Substitutions in a nanobody against a DUF370 domain-containing protein

The target is a DUF370 domain-containing protein from a Candidatus Fermentithermobacillaceae bacterium, and the sequence used may be one domain of it. The binder is a 112-residue nanobody.

Target sequence: MAPWIPLDSGHVIHEGDIVAVIDWTQGKASRANRELVSYARAHGFLIEEGNDPKSLVLTRDKVFLLRASTRSIRKKMDRT

Starting binder sequence: EVQLVESGGGLVQAGGSLRLSCVASGIDVSDAFLAWYRQPPGNERDWVATILLELKLYADSVKGRFTVSRDNAKNTLYLQMNSLEPEDTATYYCWDMVNKIWGQGTLVTVSS

Predicted complex (target, then binder):
């Protein structure tokens, strides 16, 4: 049983490691969420999937900016 | 070397409160990326709360009951747990996301 979500980038997200799934629009992101992304980038645990991401996924040890919408990600998590 | 040491666990009745501490060394808690996890008996480790700067996130199961905070002078992360339920029974761990270090855990038992 592989409760993971494959990404277009070739990375995988283990569903059990997901902490938060947050809507992301670069111009509308809250200060706190922008600081999270800046911190993750500075410390080397940010994974960015192309340009124009639609979701921010925080896991136990990485932060992902994904092209998939939060709705799409939550749907994949429900399929366990 | 980074170390995290949890304390404050114990036996408490349902509806009670408990505050857990995670004392850090080798890092500065003021800007660390820290979290609380818990492992119920016979289960996997579950996320509880995360803190980074002013960002605080909580699992749905603990929202409104648990509060994460820190005391920079004591280099300590706290988890205030109110309105405890038997389902909160677990070993609670502090996690440092950057250094990938777990503490040794502190046991919380909530009796009905």
């Amino acid at each position: 049983m592989a409760p993971w979500i494959p990404l277009d980038s070739g990375h995988v997200i283990h569903e059990g490691d997901i902490v938060a799934v947050i809507d992301w629009t670069q111009g509308k992101a809250s200060r706190a969420n922008r600081e999270l992304v800046s911190y993750a980038r500075a410390h080397g645990f940010l994974i960015e999937e192309g340009n124009d991401p639609k979701s921010l996924v925080l896991t136990r040890d990485k932060v992902f900016l994904l092209r998939a919408s939060t709705r799409s990600i939550r749907k994949k998590m429900d399929r366990t | 070397e980074v170390q995290l040491v949890e304390s404050g666990g114990g036996l408490v009745q349902a509806g009670g409160s408990l505050r857990l501490s995670c004392v850090a060394s080798g890092i500065d808690v003021s800007d660390a990326f820290l979290a609380w996890y818990r492992q119920p008996p016979g289960n996997e480790r579950d996320w509880v709360a995360t803190i980074l700067l002013e960002l605080k996130l909580y699992a749905d199961s603990v929202k409104g009951r648990f509060t994460v905070s820190r005391d920079n002078a004591k280099n300590t992360l706290y988890l205030q747990m109110n309105s405890l339920e038997p389902e909160d029974t677990a070993t609670y761990y502090c996690w440092d996301m950057v250094n990938k270090i777990w503490g040794q855990g502190t046991l919380v038992t909530v009796s009905s």

Numbering runs sequentially along each chain, not by an antibody scheme. The site on the target spans helical residues (Arg31, Ala32, Asn33, Glu35, Leu36, Tyr39, His43), strand residues (Val19, Ala20, Leu58, Thr59, Lys62) and loop residues (Phe45, Arg60, Asp61).

Every structure and outcome here is computed, and none is measured in an assay. In each round a script makes substitutions in the parent, the best design up to that point, and the variant is compared with it.

Round 1. The binder is altered by Asp31→Gly and Leu52→Lys. Its predicted grip on the target is much loosened. In the parent, Asp31 in CDR1 hydrogen-bonds through its backbone to target Tyr39, and Leu52 in CDR2 lies against target Leu36 and Tyr39. The variant has no reliable placement, so its contacts are unknown. Glycine may make the loop more flexible, and lysine brings a charge to a largely nonpolar patch, but the two effects cannot be separated. The starting design remains the parent.

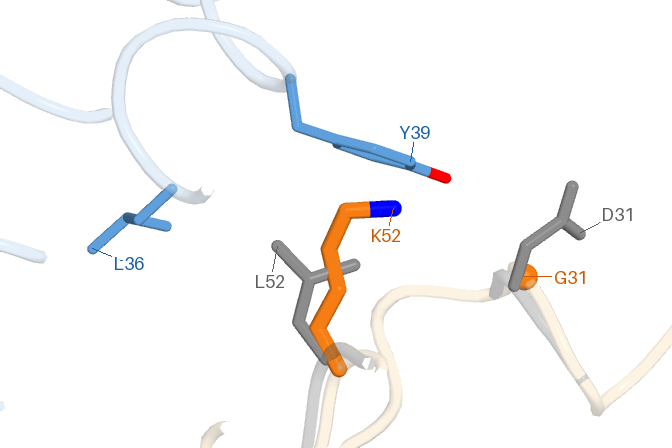
Leu52→Lys and Asp31→Gly, overlaid on the parent's pose near target Leu36 and Tyr39, with old side chains gray, new ones orange and target residues blue. Throughout, dashed lines are the polar contacts of just the one model drawn; the text counts only contacts that most of the models share.

Round 2. Asp31→Thr with Met97→Trp in the binder greatly weakens predicted binding. Met97, in CDR3, normally reaches target Phe45, Leu58, Arg60, Asp61 and Lys62. The variant cannot be positioned with confidence. A rigid indole may not fit where flexible methionine does, though threonine could also disturb the backbone that bonds to target Tyr39. Neither substitution is kept.

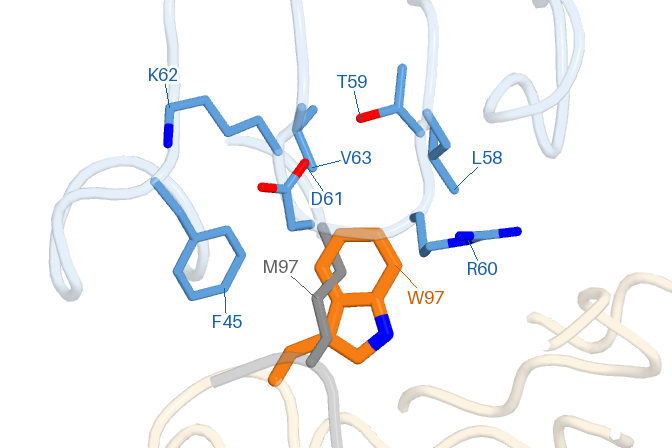
Met97→Trp among target Phe45, Leu58 and Arg60 to Lys62.

Round 3. The Met97→His variant is expected to bind the target much worse. Methionine's contacts around target Phe45 and Leu58 give way to an uncertain pose, and this time position 97 alone is responsible. A flat, polar imidazole is probably a poor match for a recess lined partly by nonpolar side chains. Met97 stays.

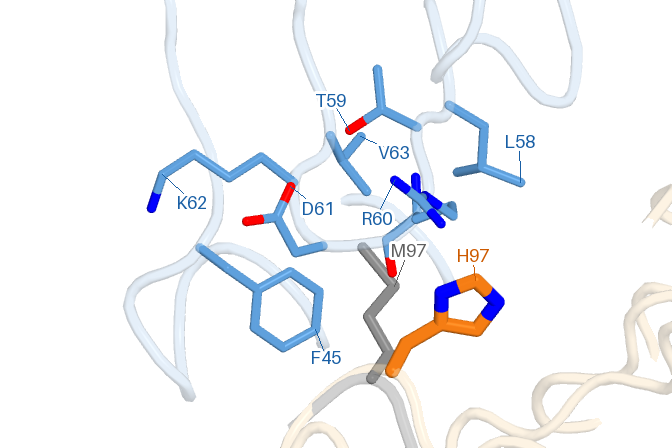
Met97→His with target Phe45, Leu58 and the segment from Thr59 to Val63.

Round 4. The binder receives Leu52→Tyr and Val98→Tyr, and its modelled grip loosens. In the parent, Leu52 meets target Leu36 and Tyr39, while Val98 in CDR3 meets target Tyr39 and Phe45. No dependable complex emerges for the variant. Adding a phenol ring on each side of target Tyr39 may crowd it, but either substitution could be the cause. Both are dropped.

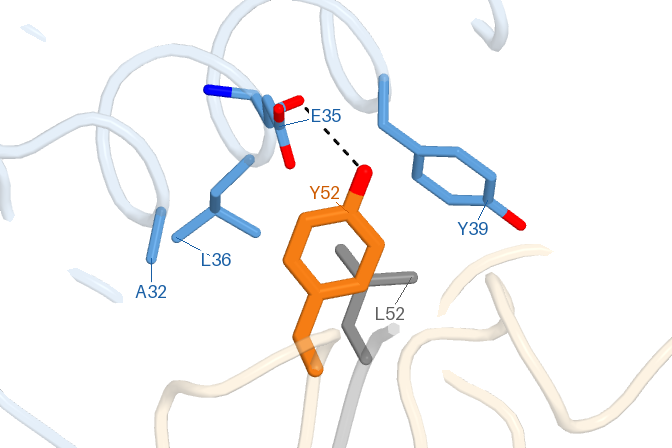
Leu52→Tyr beside target Ala32, Glu35, Leu36 and Tyr39.

Round 5. Met97→Phe in the binder weakens computed binding. The fit against target Phe45, Leu58 and the Arg60 loop is again replaced by an unresolved pose. Phenylalanine is nonpolar, so polarity cannot be the whole difficulty at position 97. Taken with tryptophan and histidine, it suggests that this recess disfavors the shape of a ring. The parent is unchanged.

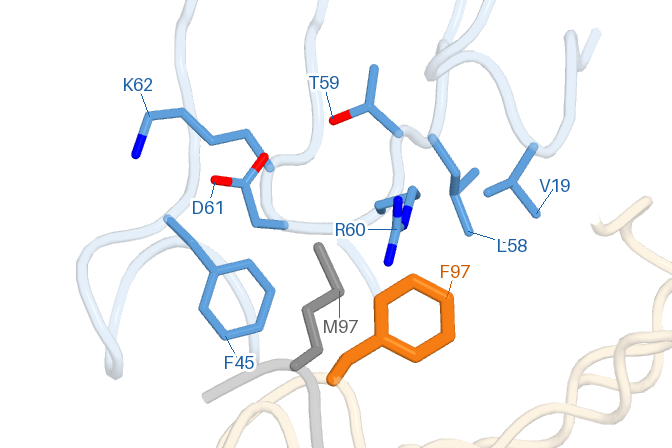
Met97→Phe near target Val19, Phe45, Leu58 and Arg60 to Lys62.

Round 6. The Leu57→Ile variant is predicted to bind about as well as the parent. This CDR2 residue only grazes target Ala20 and Leu58, before and after. Moving a branch point at the rim of the interface appears to matter little, and Leu57 is retained.

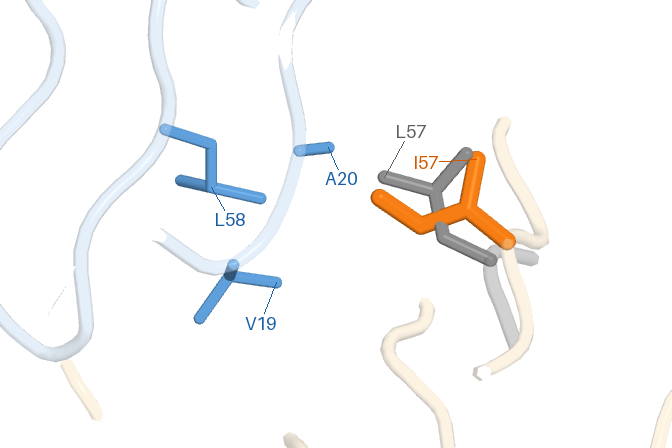
Leu57→Ile next to target Val19, Ala20 and Leu58.

Round 7. The binder is altered by Leu55→Phe and Trp95→Lys. Its predicted hold is far looser. In the parent, Leu55 in CDR2 rests on target Ala32 and Leu36, and Trp95 in CDR3 lies along target Arg60 and hydrogen-bonds to its backbone. The variant has no trustworthy placement. Replacing an indole with a positive charge beside an arginine is a plausible cause, although the larger ring at 55 may contribute. Neither is carried forward.

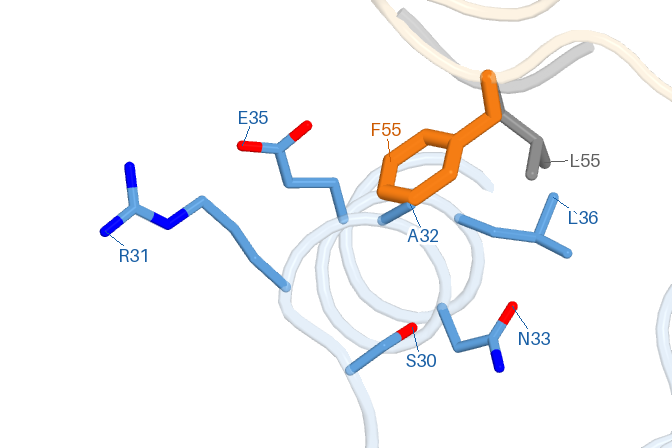
Leu55→Phe, overlaid on the parent's pose, with target Ser30 to Asn33, Glu35 and Leu36.

Round 8. Leu52→Phe with Met97→Ile in the binder strengthens predicted binding. Phe52 keeps leucine's contacts with target Leu36 and Tyr39 and extends to Glu35. Ile97 holds target Phe45, Arg60 and Asp61 but gives up Leu58 and Lys62. Elsewhere, binder Val98 reaches target His43, and binder Lys100 gains a hydrogen bond to the backbone of target Asp61. Against this, binder Asp31 loses its bond to target Tyr39, and binder Glu54 comes near the like-charged target Glu35. Broader cover of the helix and a compact aliphatic residue by the loop may both help, but this round cannot divide the credit. The double variant becomes the parent.

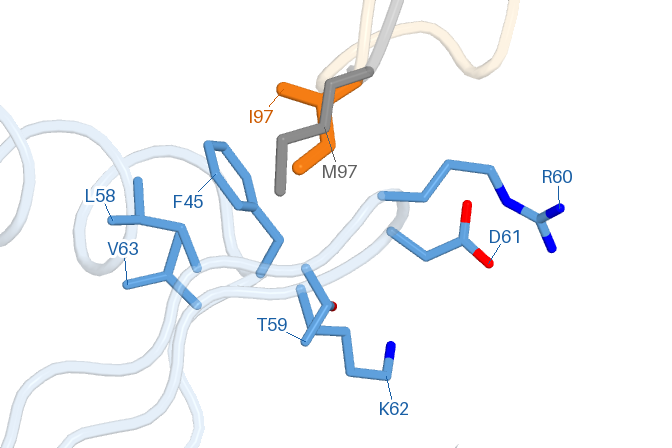
Met97→Ile among target Phe45, Leu58 and Thr59 to Val63.

Round 9. The Phe33→Leu variant is expected to bind the target better. This CDR1 position keeps its contacts with target Leu36 and Tyr39, loses Phe45, and gains a hydrogen bond from its backbone to Tyr39. A slimmer nonpolar side chain may let the loop settle more comfortably against the helix. Leu33 joins Phe52 and Ile97 in the parent.

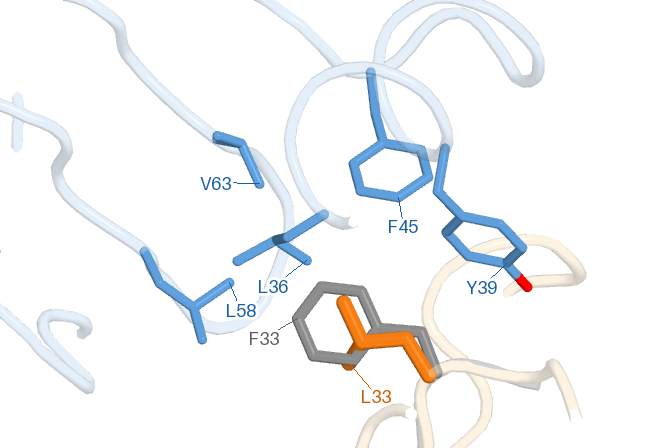
Phe33→Leu with target Leu36, Tyr39, Phe45, Leu58 and Val63.

Round 10. The binder is changed by Phe52→Asn, and its computed grip loosens sharply. The phenyl ring covers target Glu35, Leu36 and Tyr39, whereas the asparagine variant cannot be placed reliably. A short polar amide probably cannot replace that nonpolar surface, a reading that also fits the lysine variant of round 1. Phe52 stays.

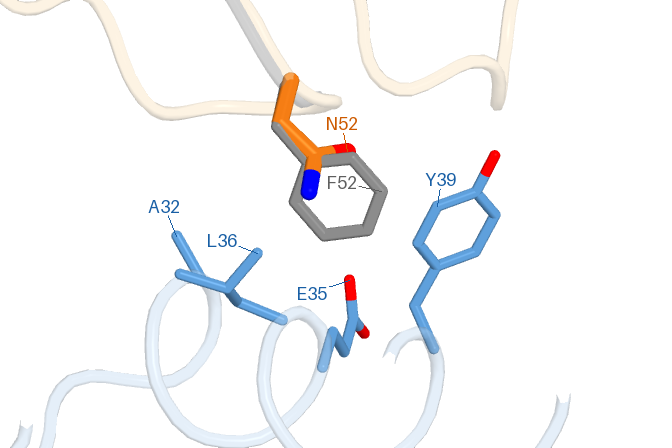
Phe52→Asn, overlaid on the parent's pose, beside target Ala32, Glu35, Leu36 and Tyr39.

Round 11. Phe52→Tyr with Ile97→Val in the binder greatly weakens modelled binding. Tyr52 touches the same target residues as phenylalanine: Glu35, Leu36 and Tyr39. Val97 keeps target Asp61 but lets go of Phe45 and Arg60. Binder Lys100 also loses its bond to the target Asp61 backbone, and framework Trp102 leaves target Arg60. The losses cluster around position 97, suggesting that valine is too short, though a cost from the tyrosine hydroxyl is not excluded. Both substitutions are discarded.

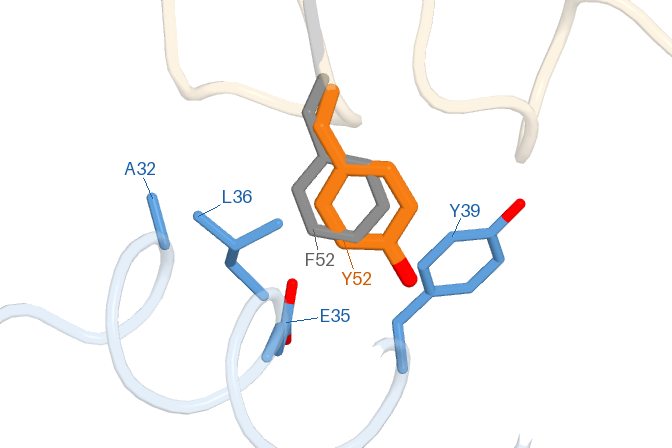
Phe52→Tyr near target Ala32, Glu35, Leu36 and Tyr39.

Round 12. The Ala32→Tyr variant of the binder is predicted to bind much worse. This CDR1 alanine only brushes target Tyr39, and with tyrosine in its place the pose becomes uncertain. The large side chain might disturb the loop or its approach to the helix, but the contacts do not settle the cause. The alanine is kept.

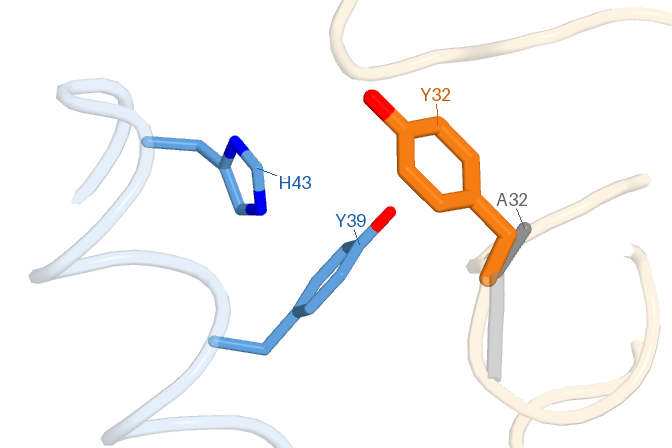
Binder Ala32→Tyr, overlaid on the parent's pose, by target Tyr39 and His43.

Round 13. The binder is altered by Leu33→Met. Its expected grip stays about as it was. Methionine preserves the contacts with target Leu36 and Tyr39 and the backbone hydrogen bond, and it also reaches target Phe45. Phenylalanine reached Phe45 too, so that contact seems to add little from this position, where either aliphatic side chain serves. Leu33 remains in the parent.

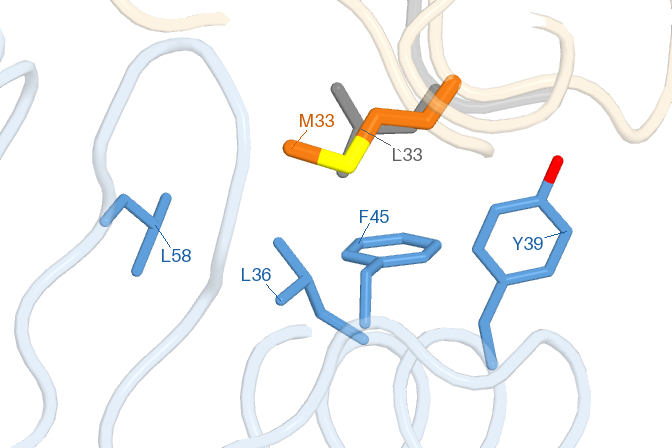
Leu33→Met with target Leu36, Tyr39, Phe45 and Leu58.

Round 14. Val98→Ala in the binder strengthens predicted binding. Alanine still meets target Tyr39 and His43 but no longer Phe45, and neighboring binder Ile97 gains contact with target Lys62. Trimming the branched side chain may let CDR3 seat more closely, which would also fit the result with Tyr98 in round 4. Ala98 is carried into the parent.

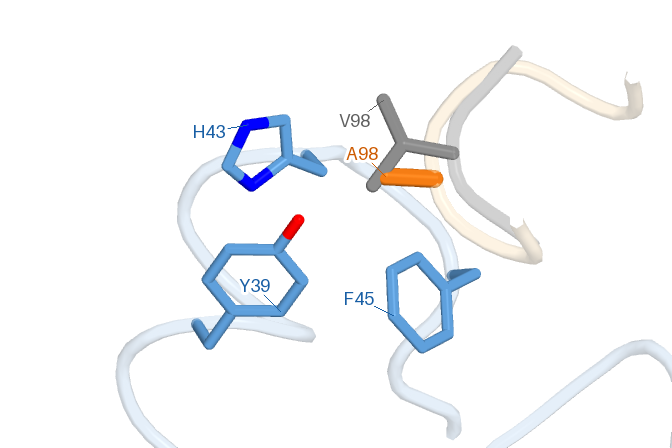
Val98→Ala beside target Tyr39, His43 and Phe45.

Round 15. The variant with binder Ala32→Trp and Ala98→Gly is computed to bind the target worse. Trp32 now lies against target Tyr39 and His43, where alanine hardly reached Tyr39. Gly98 gives up alanine's close fit with those residues and merely skims target Tyr39 and Phe45. The backbone bond from binder Leu33 to target Tyr39, absent in the current parent, reappears. A large ring can evidently be placed at 32, yet its contacts bring no net benefit here. The cost could come from that bulk, from the lost methyl and added flexibility at 98, or from both. Neither is kept.

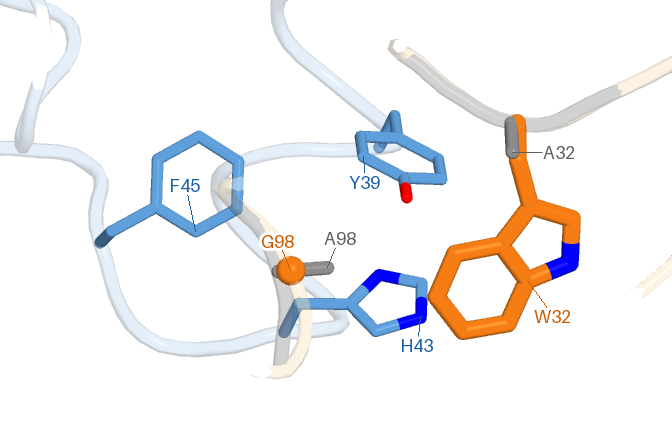
Binder Ala98→Gly and Ala32→Trp with target Tyr39, His43 and Phe45.

Round 16. The binder is altered by Phe52→Leu, and its predicted grip loosens. Leucine retains target Leu36 and Tyr39 but falls short of Glu35. Binder Glu54 loses contact with target Ala32, while binder Leu55 regains target Ala32 and Leu36, and the Leu33 backbone bond to target Tyr39 returns. These gains do not compensate. The reversion isolates position 52 and shows that phenylalanine contributes in this background, probably through its broader face. Phe52 is retained.

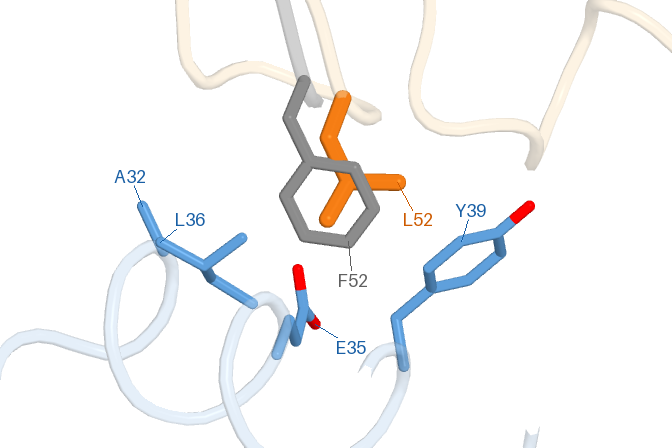
Phe52→Leu near target Ala32, Glu35, Leu36 and Tyr39.

The best design overall is the parent from round 14, carrying Phe33→Leu, Leu52→Phe, Met97→Ile and Val98→Ala. It is predicted to bind far better than the starting design, and its interface is modelled with confidence.

Final binder sequence: EVQLVESGGGLVQAGGSLRLSCVASGIDVSDALLAWYRQPPGNERDWVATIFLELKLYADSVKGRFTVSRDNAKNTLYLQMNSLEPEDTATYYCWDIANKIWGQGTLVTVSS

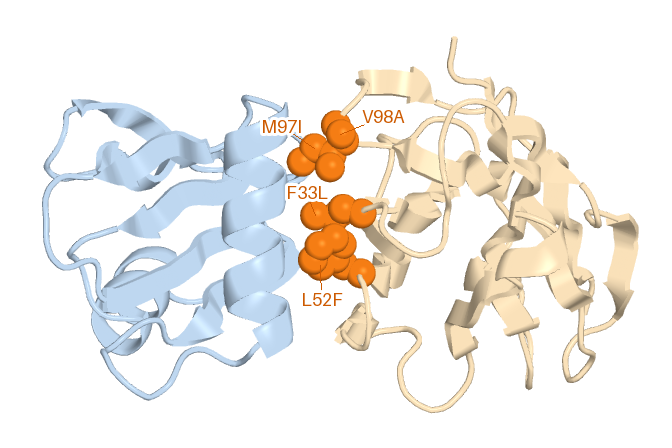
The whole final complex, with the target pale blue, the binder pale orange and the side chains that differ from the start as orange spheres.

The predictions favor a binder that covers the target helix around Leu36 and Tyr39 with well-fitted nonpolar side chains. Binder position 52 does best with phenylalanine, which also reaches target Glu35. Position 33 prefers leucine or methionine to phenylalanine, and position 98 does best with a small alanine against target Tyr39 and His43.

At the target loop, the predictions favor a medium-sized aliphatic residue at binder position 97, with isoleucine spanning target Phe45 and Arg60 to Lys62. Binder Tyr37, Trp95 and Trp102 gather around target Arg60, with Trp95 bonding to its backbone. Binder Lys100 bonds to the backbone of target Asp61, and binder Trp47 covers target Val19. None of these supporting residues was varied alone, so their importance is inferred mainly from the modelled structure.

The predictions argue against rings at binder position 97, a small polar residue at 52 and tyrosine at 32. Lysine at 52 or 95, tyrosine at 52 or 98, valine at 97, glycine at 98, tryptophan at 32, phenylalanine at 55 and replacements for Asp31 are also suspect, though each appears only alongside another substitution. Extra contacts do not by themselves improve predicted binding, and on this target a smaller side chain sometimes gives the better fit.